The target was a bacterial protein annotated as twitching motility protein PilT, possibly a single domain of it. Its binding site spanned several helices and nearby loops, mixing nonpolar side chains with polar groups.

Target sequence: MSGSAPFLLDTHVVVWAVHEPDRLSTHARALITDVRHELLVSAASAWELATKSRVGKLPGGELLVATFEQQVAALGATLVDITPQDAILAGGFAWSHRDPFDRMLAAQALTRSGVLVTADPALTALAAVPTVW

The starting minibinder, 75 residues long: SEEINAKEVKMTENYIELFYLFYLKPGIDDPEVSRKFKNWLRAVIRFFERRIAEGDSPRLRKAVADLRALIEALS

Predicted complex (target, then binder):
């Protein structure tokens, strides 16, 4: 029987697993290490990491960018492409938050009936998207 | 810079420890898990070798040697 919602990982979860593992809550760490869970990582996270690395906001980020696909695969997670439906929803849904990466993650969680793994207060305050931490 | 190299090596070590916690310590037998982990190790090696070609680093050379030994041990 399948029926558990997929868990879409916030970009910071991917970063903290390798850069600052103490920032992962015990619950988040248990989620990402349980092979029974369906884990998703968005292509938007690759875009965010590449952007932050380029502008100097992520020390060591070049490694994360260069090995992104292999790191996601090794976690047992599935990379999720950005579809036109995801993009239209992300751009248009009623939410005053302007961060395009956060809007994309929220939209992709909605289109996939998933739960977003995040500690970001903007995302946890968004009632339409279930979150865990 | 050598400061960035040190951070990237530490990030690699952190991820290896995470893999040990949930794949090796529980006695994992799934060859796909091992294959994906080795693919990631190879990708890190390629990245460090490119960085060494741009500017030699004893730290990165040691990291590459350690990662190669780990791949061999997992094979």
């Amino acid at each position: 029987m399948s029926g558990s919602a997929p868990f879409l990982l916030d970009t910071h979860v991917v970063v903290w697993a390798v850069h600052e593992p103490d920032r992962l809550s015990t619950h988040a760490r248990a989620l990402i290490t349980d092979v029974r869970h369906e884990l998703l990582v968005s292509a938007a996270s690759a875009w965010e990491l590449a952007t932050k690395s380029r502008v100097g906001k992520l020390p060591g980020g070049e490694l994360l960018v260069a090995t992104f696909e292999q790191q996601v695969a090794a976690l047992g997670a599935t990379l999720v492409d950005i579809t036109p439906q995801d993009a239209i929803l992300a751009g248009g849904f009623a939410w005053s938050h302007r961060d395009p990466f956060d809007r994309m993650l929220a939209a992709q969680a909605l289109t996939r009936s998933g739960v977003l793994v995040t500690a970001d207060p903007a995302l946890t305050a968004l009632a339409a998207v279930p979150t865990v931490w | 810079s050598e400061e960035i190299n040190a951070k990237e090596v530490k990030m690699t070590e952190n991820y290896i420890e995470l893999f040990y916690l949930f794949y090796l310590k529980p006695g994992i037998d799934d060859p796909e898990v091992s294959r994906k982990f080795k693919n990631w190790l190879r990708a890190v090696i390629r990245f460090f070798e490119r960085r060494i070609a741009e500017g030699d680093s004893p730290r990165l050379r040691k990291a590459v040697a350690d990662l190669r030994a780990l791949i061999e041990a997992l094979s």

The binder's first helix ran from target P59 and G60, past V18, to T33, while its second lay along the target helix carrying E62, L63, Q70 and Q71. All structures and binding effects described here were predicted, not measured. Each variant was made from the best design so far, called the parent, and compared with it.

## Variant 1: L18V

Binder L18, in the first helix, only grazed target A17, T33 and L75. With valine there, predicted target engagement was comparable to the parent's. The shorter side chain rested against target P21, and binder Y23 picked up target L75, but these contacts apparently added little. Leucine stayed.

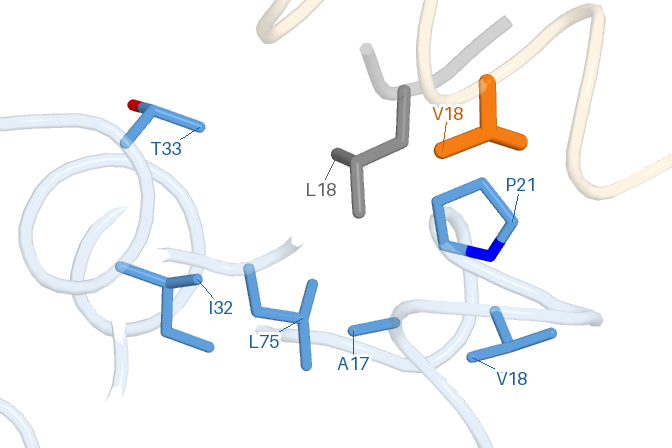
L18V, with the old side chain in gray, the new one in orange, and target residues including A17, P21, T33 and L75 in blue. These views use one predicted model apiece and draw its polar contacts as dashes; the text goes by what most predictions agree on, which may be fewer bonds.

## Variant 2: Y15D

Binder Y15, in the first helix, packed against target V18, Q71 and A74 and hydrogen-bonded to the backbone of Q71 and L75. With aspartate in its place, the binder was predicted to bind far more loosely, and the edit was dropped. The variant could not be placed reliably on the target. Most likely, a short, charged side chain was a poor substitute for a large ring among mostly nonpolar neighbors.

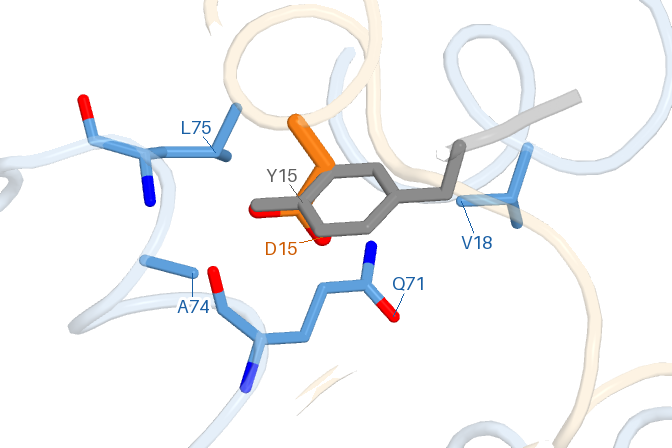
Y15D laid onto the parent's pose, beside target V18, Q71, A74 and L75.

## Variant 3: L18I

Binder L18, with its faint contacts to target A17, T33 and L75, next became isoleucine. This variant was expected to bind about as well as the parent and was not kept. Isoleucine settled against target A17, but as with valine, reshaping this aliphatic side chain seemed to matter little.

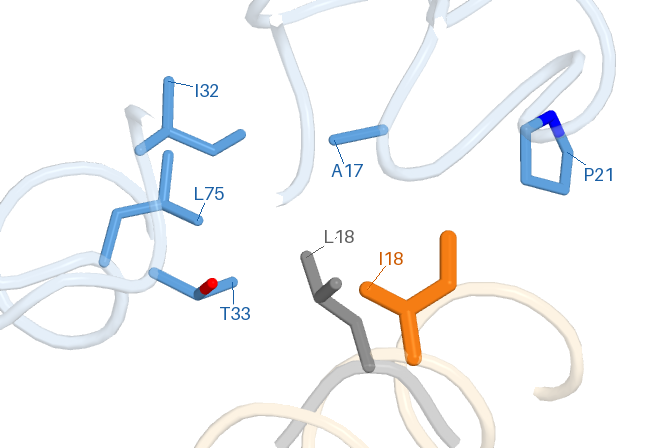
L18I among target A17, P21, I32, T33 and L75.

## Variant 4: F22R

Binder F22, late in the first helix, leaned on target T33. Replacing it with arginine greatly improved predicted engagement, and this variant became the parent.

R22 hydrogen-bonded to the backbone of target I32, D34 and L75 while packing against T33, V35 and L75. Nearby, binder L18 gained contacts with target I32 and L75, and binder L21 with target T33. Arginine can donate hydrogen bonds to several backbone carbonyls at once, which a phenyl ring cannot, and this probably anchored that end of the helix.

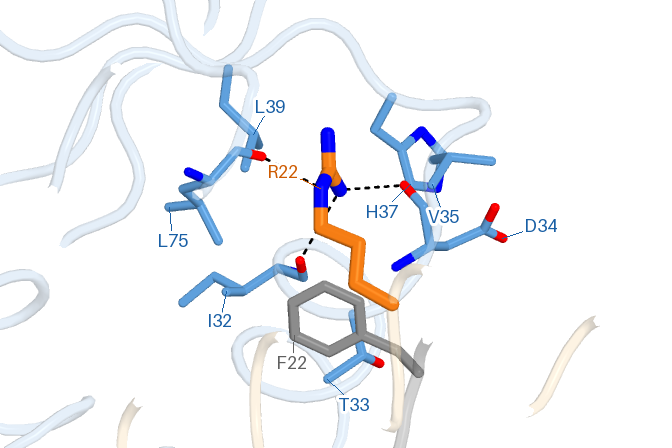
F22R with target I32, T33, D34, V35, H37, L39 and L75.

## Variant 5: W40H

In the second helix, binder W40 lay across target Q70 and Q71. Once histidine replaced it, the modelled binder held the target more loosely, so tryptophan stayed. Histidine touched the same two glutamines, so the contacts alone did not explain the loss. Its smaller, more polar ring may have covered them less effectively.

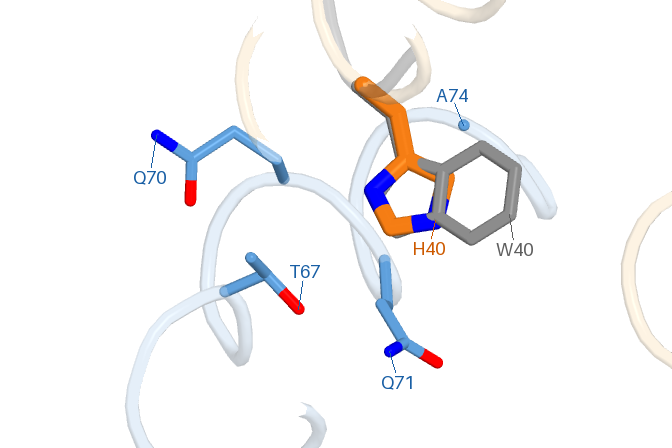
W40H beside target T67, Q70, Q71 and A74.

## Variant 6: Y15F

This edit removed the hydroxyl from binder Y15, which touched target V18, Q71 and A74 and hydrogen-bonded to the target backbone. The variant was predicted to bind more avidly than the parent and was carried forward.

F15 gave up those hydrogen bonds, kept the packing and added target L75, while binder N14 gained a hydrogen bond to the backbone of target H19. The hydroxyl's bonds may not have repaid the cost of removing it from water.

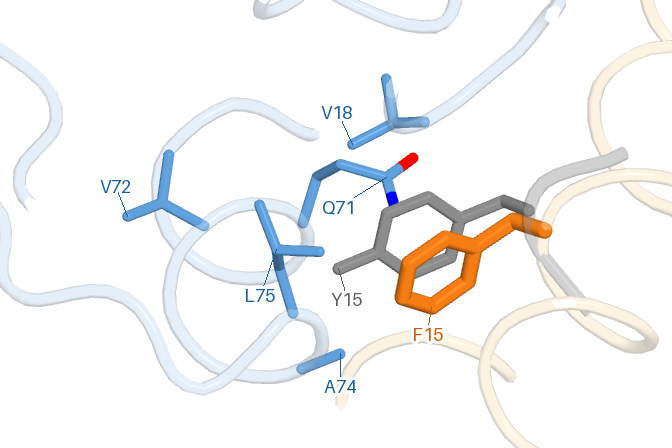
Y15F among target V18, Q71, V72, A74 and L75.

## Variant 7: N14Y

Binder N14, in the first helix, hydrogen-bonded to the backbone of target H19 and touched H19 and P21. Tyrosine left computed engagement about level with the parent's and was not retained. The ring lost the hydrogen bond but lay against target V18, H19 and P21, plausibly an even trade.

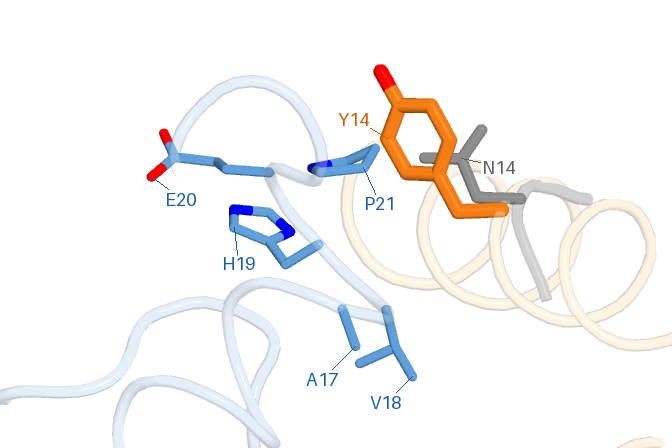
N14Y alongside target A17, V18, H19, E20 and P21.

## Variant 8: F15M

Binder F15 nestled among target V18, Q71, A74 and L75. With methionine there, the binder was predicted to bind as before, and phenylalanine stayed. Methionine reached the same residues, suggesting that nonpolar bulk mattered more than aromaticity. Elsewhere, binder E8 gained a hydrogen bond to the backbone of target E62, binder F37 met target A74, and binder N14 lost its bond to target H19.

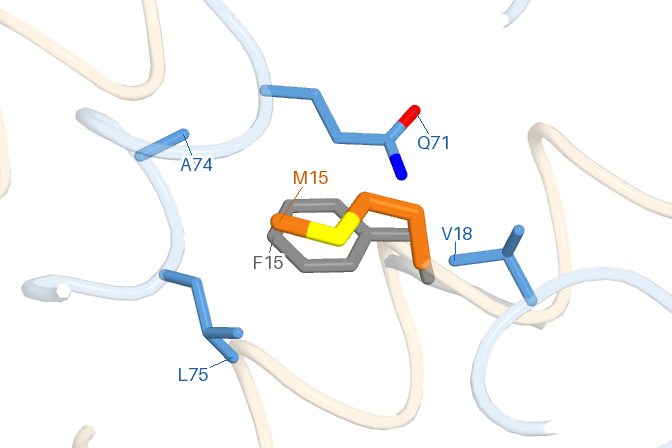
F15M among target V18, Q71, A74 and L75.

## Variant 9: I4M

Early in the first helix, binder I4 rested on target loop residues P59 and G60. The methionine variant was expected to bind about as well as the parent and was set aside. M4 touched only P59, and binder F15 lost contact with target V18, apparently at little cost.

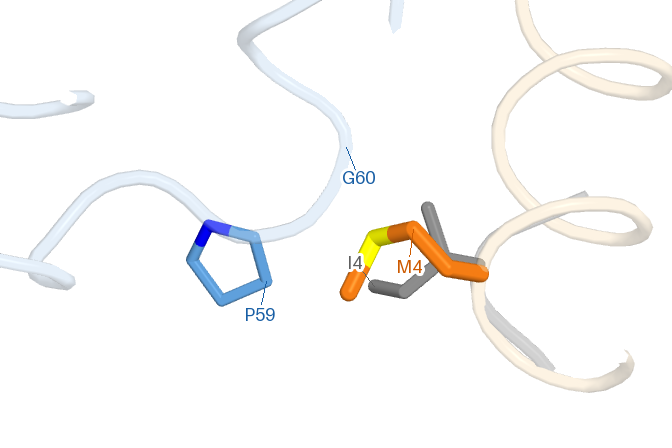
I4M next to target P59 and G60.

## Variant 10: I4V

The same binder isoleucine, against target P59 and G60, was then shortened to valine. Predicted engagement remained comparable, and the parent stood. Valine made no lasting contact with the target, which suggested that this position contributed little.

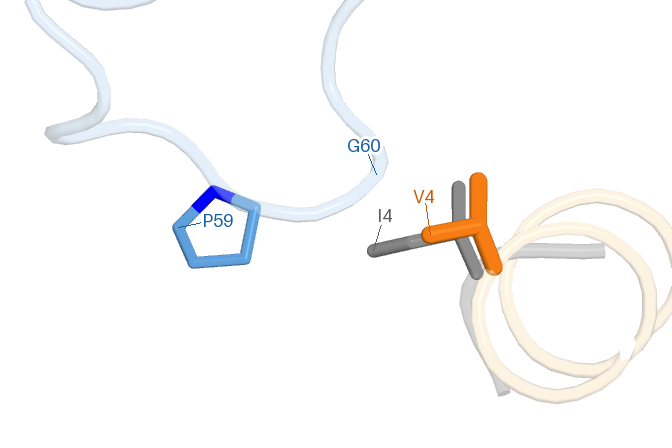
I4V next to target P59 and G60.

## Variant 11: R51W

Binder R51, in the second helix, formed a salt bridge with target E62. With tryptophan substituted, the binder was predicted to bind more loosely, so arginine was retained.

Tryptophan lay against E62 but could not complement its charge. Binder A43 also lost target Q70, although binder E8, F37 and W40 gained contacts with the target's E62 backbone, A74 and T67, respectively, and E8's charge no longer sat near E62's. The missing salt bridge probably outweighed those gains.

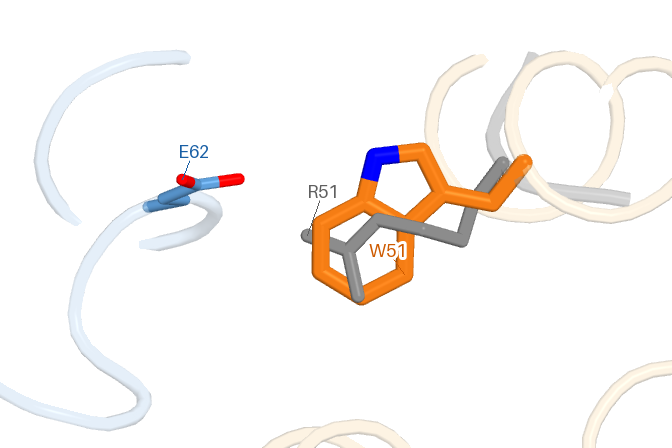
R51W with target E62.

## Variant 12: K36L

Binder K36, in the second helix, touched target A73. The leucine variant was expected to bind about as avidly as the parent and was not taken forward. Leucine made the same contact, so the lysine's charge seemed unimportant to it.

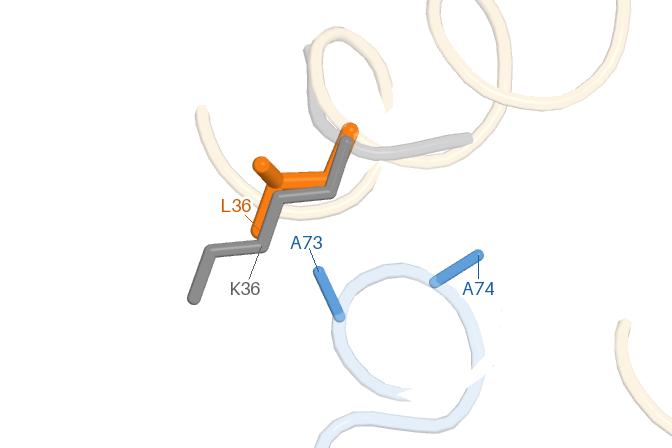
K36L near target A73 and A74.

## Variant 13: M11A

In the current parent, binder M11 in the first helix packed against target H19. Trimming it to alanine improved predicted engagement, making this variant the new parent.

A11 touched both V18 and H19 on the target, although binder N14 lost its hydrogen bond to the H19 backbone. Alanine favors helices and has no flexible side chain to immobilize on binding. Either property may have helped, but the contacts did not settle the cause.

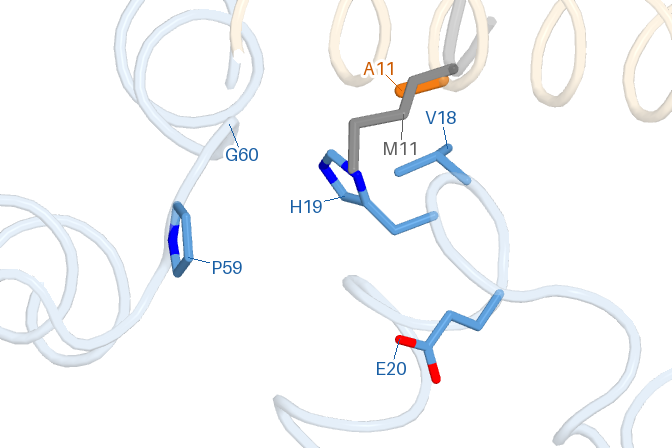
M11A with target V18, H19, E20, P59 and G60.

## Variant 14: K10R

Binder K10, in the first helix, only brushed target V18. With arginine there, the modelled binder bound as before, and lysine stayed. Arginine was just as marginal a contact, so its extra hydrogen-bond donors presumably went unused by the target.

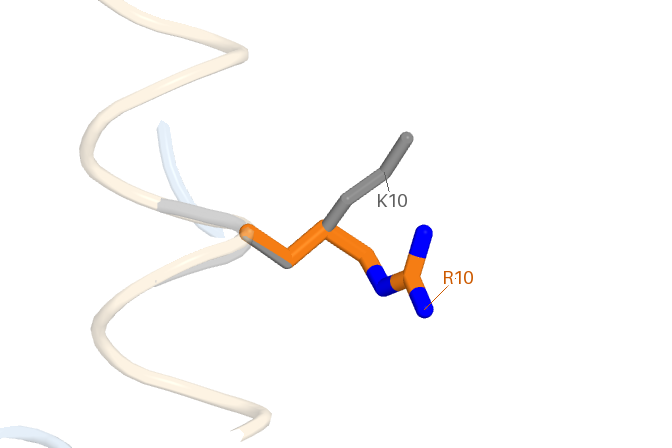
K10R on the binder, with no target residue near enough to be drawn.

## Variant 15: A11Y

Binder A11 sat against target V18 and H19. The tyrosine variant was predicted to bind about as well as the parent, which kept its alanine. Y11 contacted target H19 and G60, while binder K7, L18 and R22 lost contacts with target G60, T33 and L39, respectively. Tolerance of so large a ring argued against simple crowding as methionine's drawback.

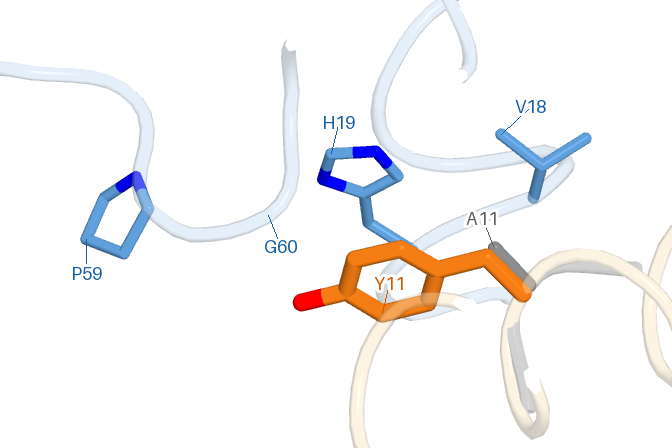
A11Y with target V18, H19, P59 and G60.

## Variant 16: L21E

Binder L21, in the first helix, rested on target T33. Changing it to glutamate had little effect on computed engagement, and the edit was not kept. E21 still touched T33 and formed a salt bridge with target R29, but binder L18 lost its T33 contact. That loss, or the cost of drawing charges out of water, may have offset the new pairing.

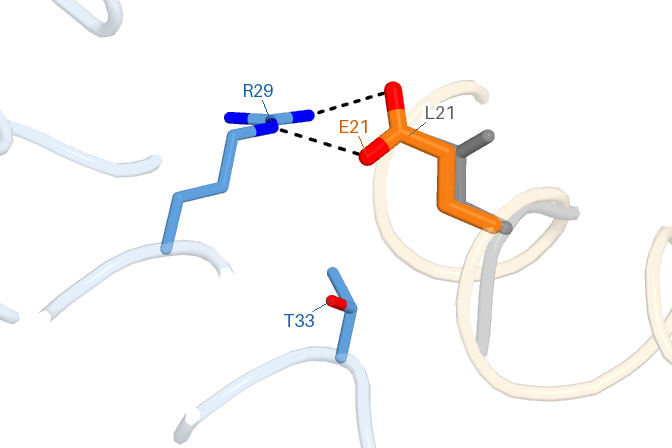
L21E beside target R29 and T33.

## Variant 17: K7R

Binder K7, in the first helix, contacted target G60. With arginine in place, the binder was expected to hold the target as before, so the parent was unchanged. R7 reached target P59 as well, but as at binder position 4, the extent of contact with this loop seemed to count for little.

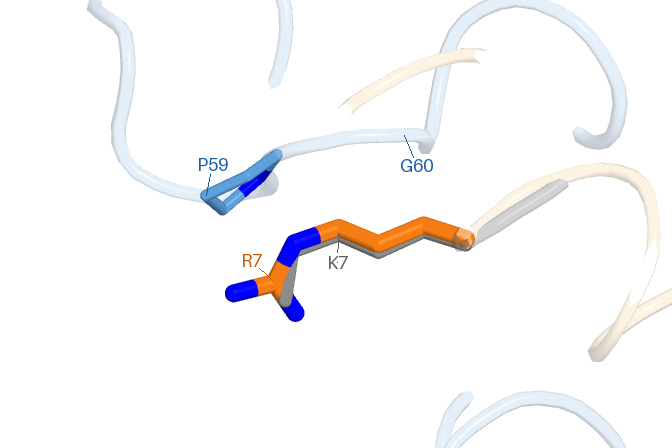
K7R near target P59 and G60.

## Variant 18: W40Y

In this parent, binder W40 covered target Q70, Q71 and A74 and hydrogen-bonded to Q71. The tyrosine variant was predicted to bind about equally well and did not replace it. Y40 lay over target T67, Q70 and Q71 without the hydrogen bond. Together with the histidine result, this suggested that a broad aromatic face mattered more than that bond.

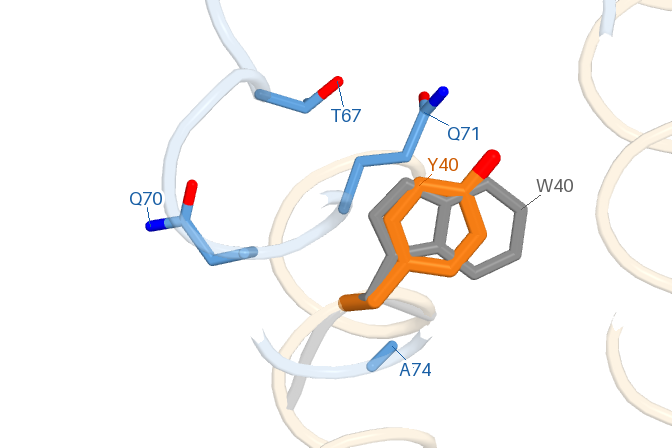
W40Y beside target T67, Q70, Q71 and A74.

## Variant 19: F37I

Binder F37, in the second helix, made only glancing contact with target A74. Isoleucine left predicted engagement comparable to the parent's and was not adopted. It too scarcely reached A74, consistent with a position at the margin of the interface.

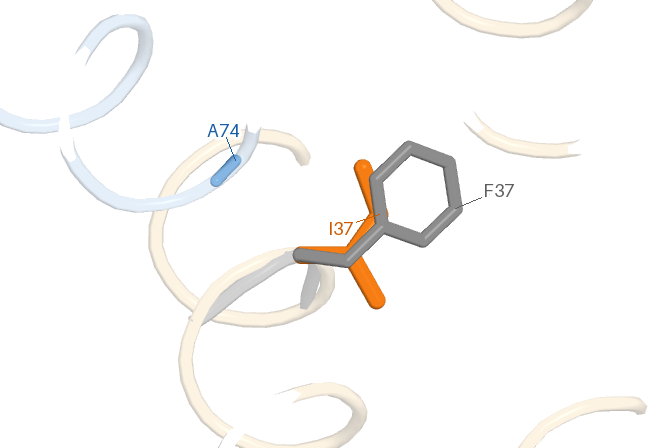
F37I near target A74.

## The best design

The top-ranked design combined M11A/Y15F/F22R. It was predicted to bind far better than the starting design, and its interface was modelled with confidence.

Final sequence: SEEINAKEVKATENFIELFYLRYLKPGIDDPEVSRKFKNWLRAVIRFFERRIAEGDSPRLRKAVADLRALIEALS

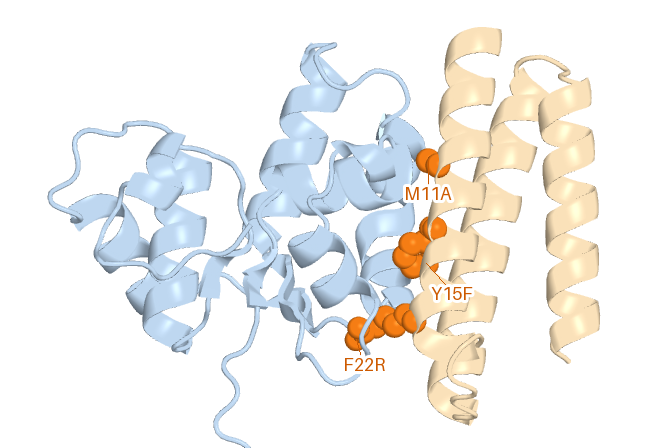
The whole final complex, with the target in pale blue, the binder in pale orange and the M11A/Y15F/F22R side chains as orange spheres.

## What this target wants from a binder

The predictions most strongly favored two features of the binder's first helix. One was arginine at position 22, where it could hydrogen-bond to the backbone of target I32, D34 and L75. The other was a bulky nonpolar side chain at position 15, against target V18, Q71, A74 and L75. Phenylalanine and methionine served similarly there, and tyrosine less well. At binder position 11, alanine was preferred to methionine, though tyrosine did about as well as alanine.

On the second helix, the predictions favored tryptophan or tyrosine at position 40, over target Q70 and Q71, and a positively charged arginine at position 51, opposite target E62. Binder V44, F47 and F48 surrounded target L63 in the final model, but their importance was never tested.

The choices to avoid, judging by predicted binding, were aspartate at binder position 15 above all, along with phenylalanine at 22, histidine at 40 and tryptophan at 51. Binder positions 4, 7, 10, 14, 18, 21, 36 and 37 tolerated the edits tried without benefiting, even when an edit added packing or a salt bridge.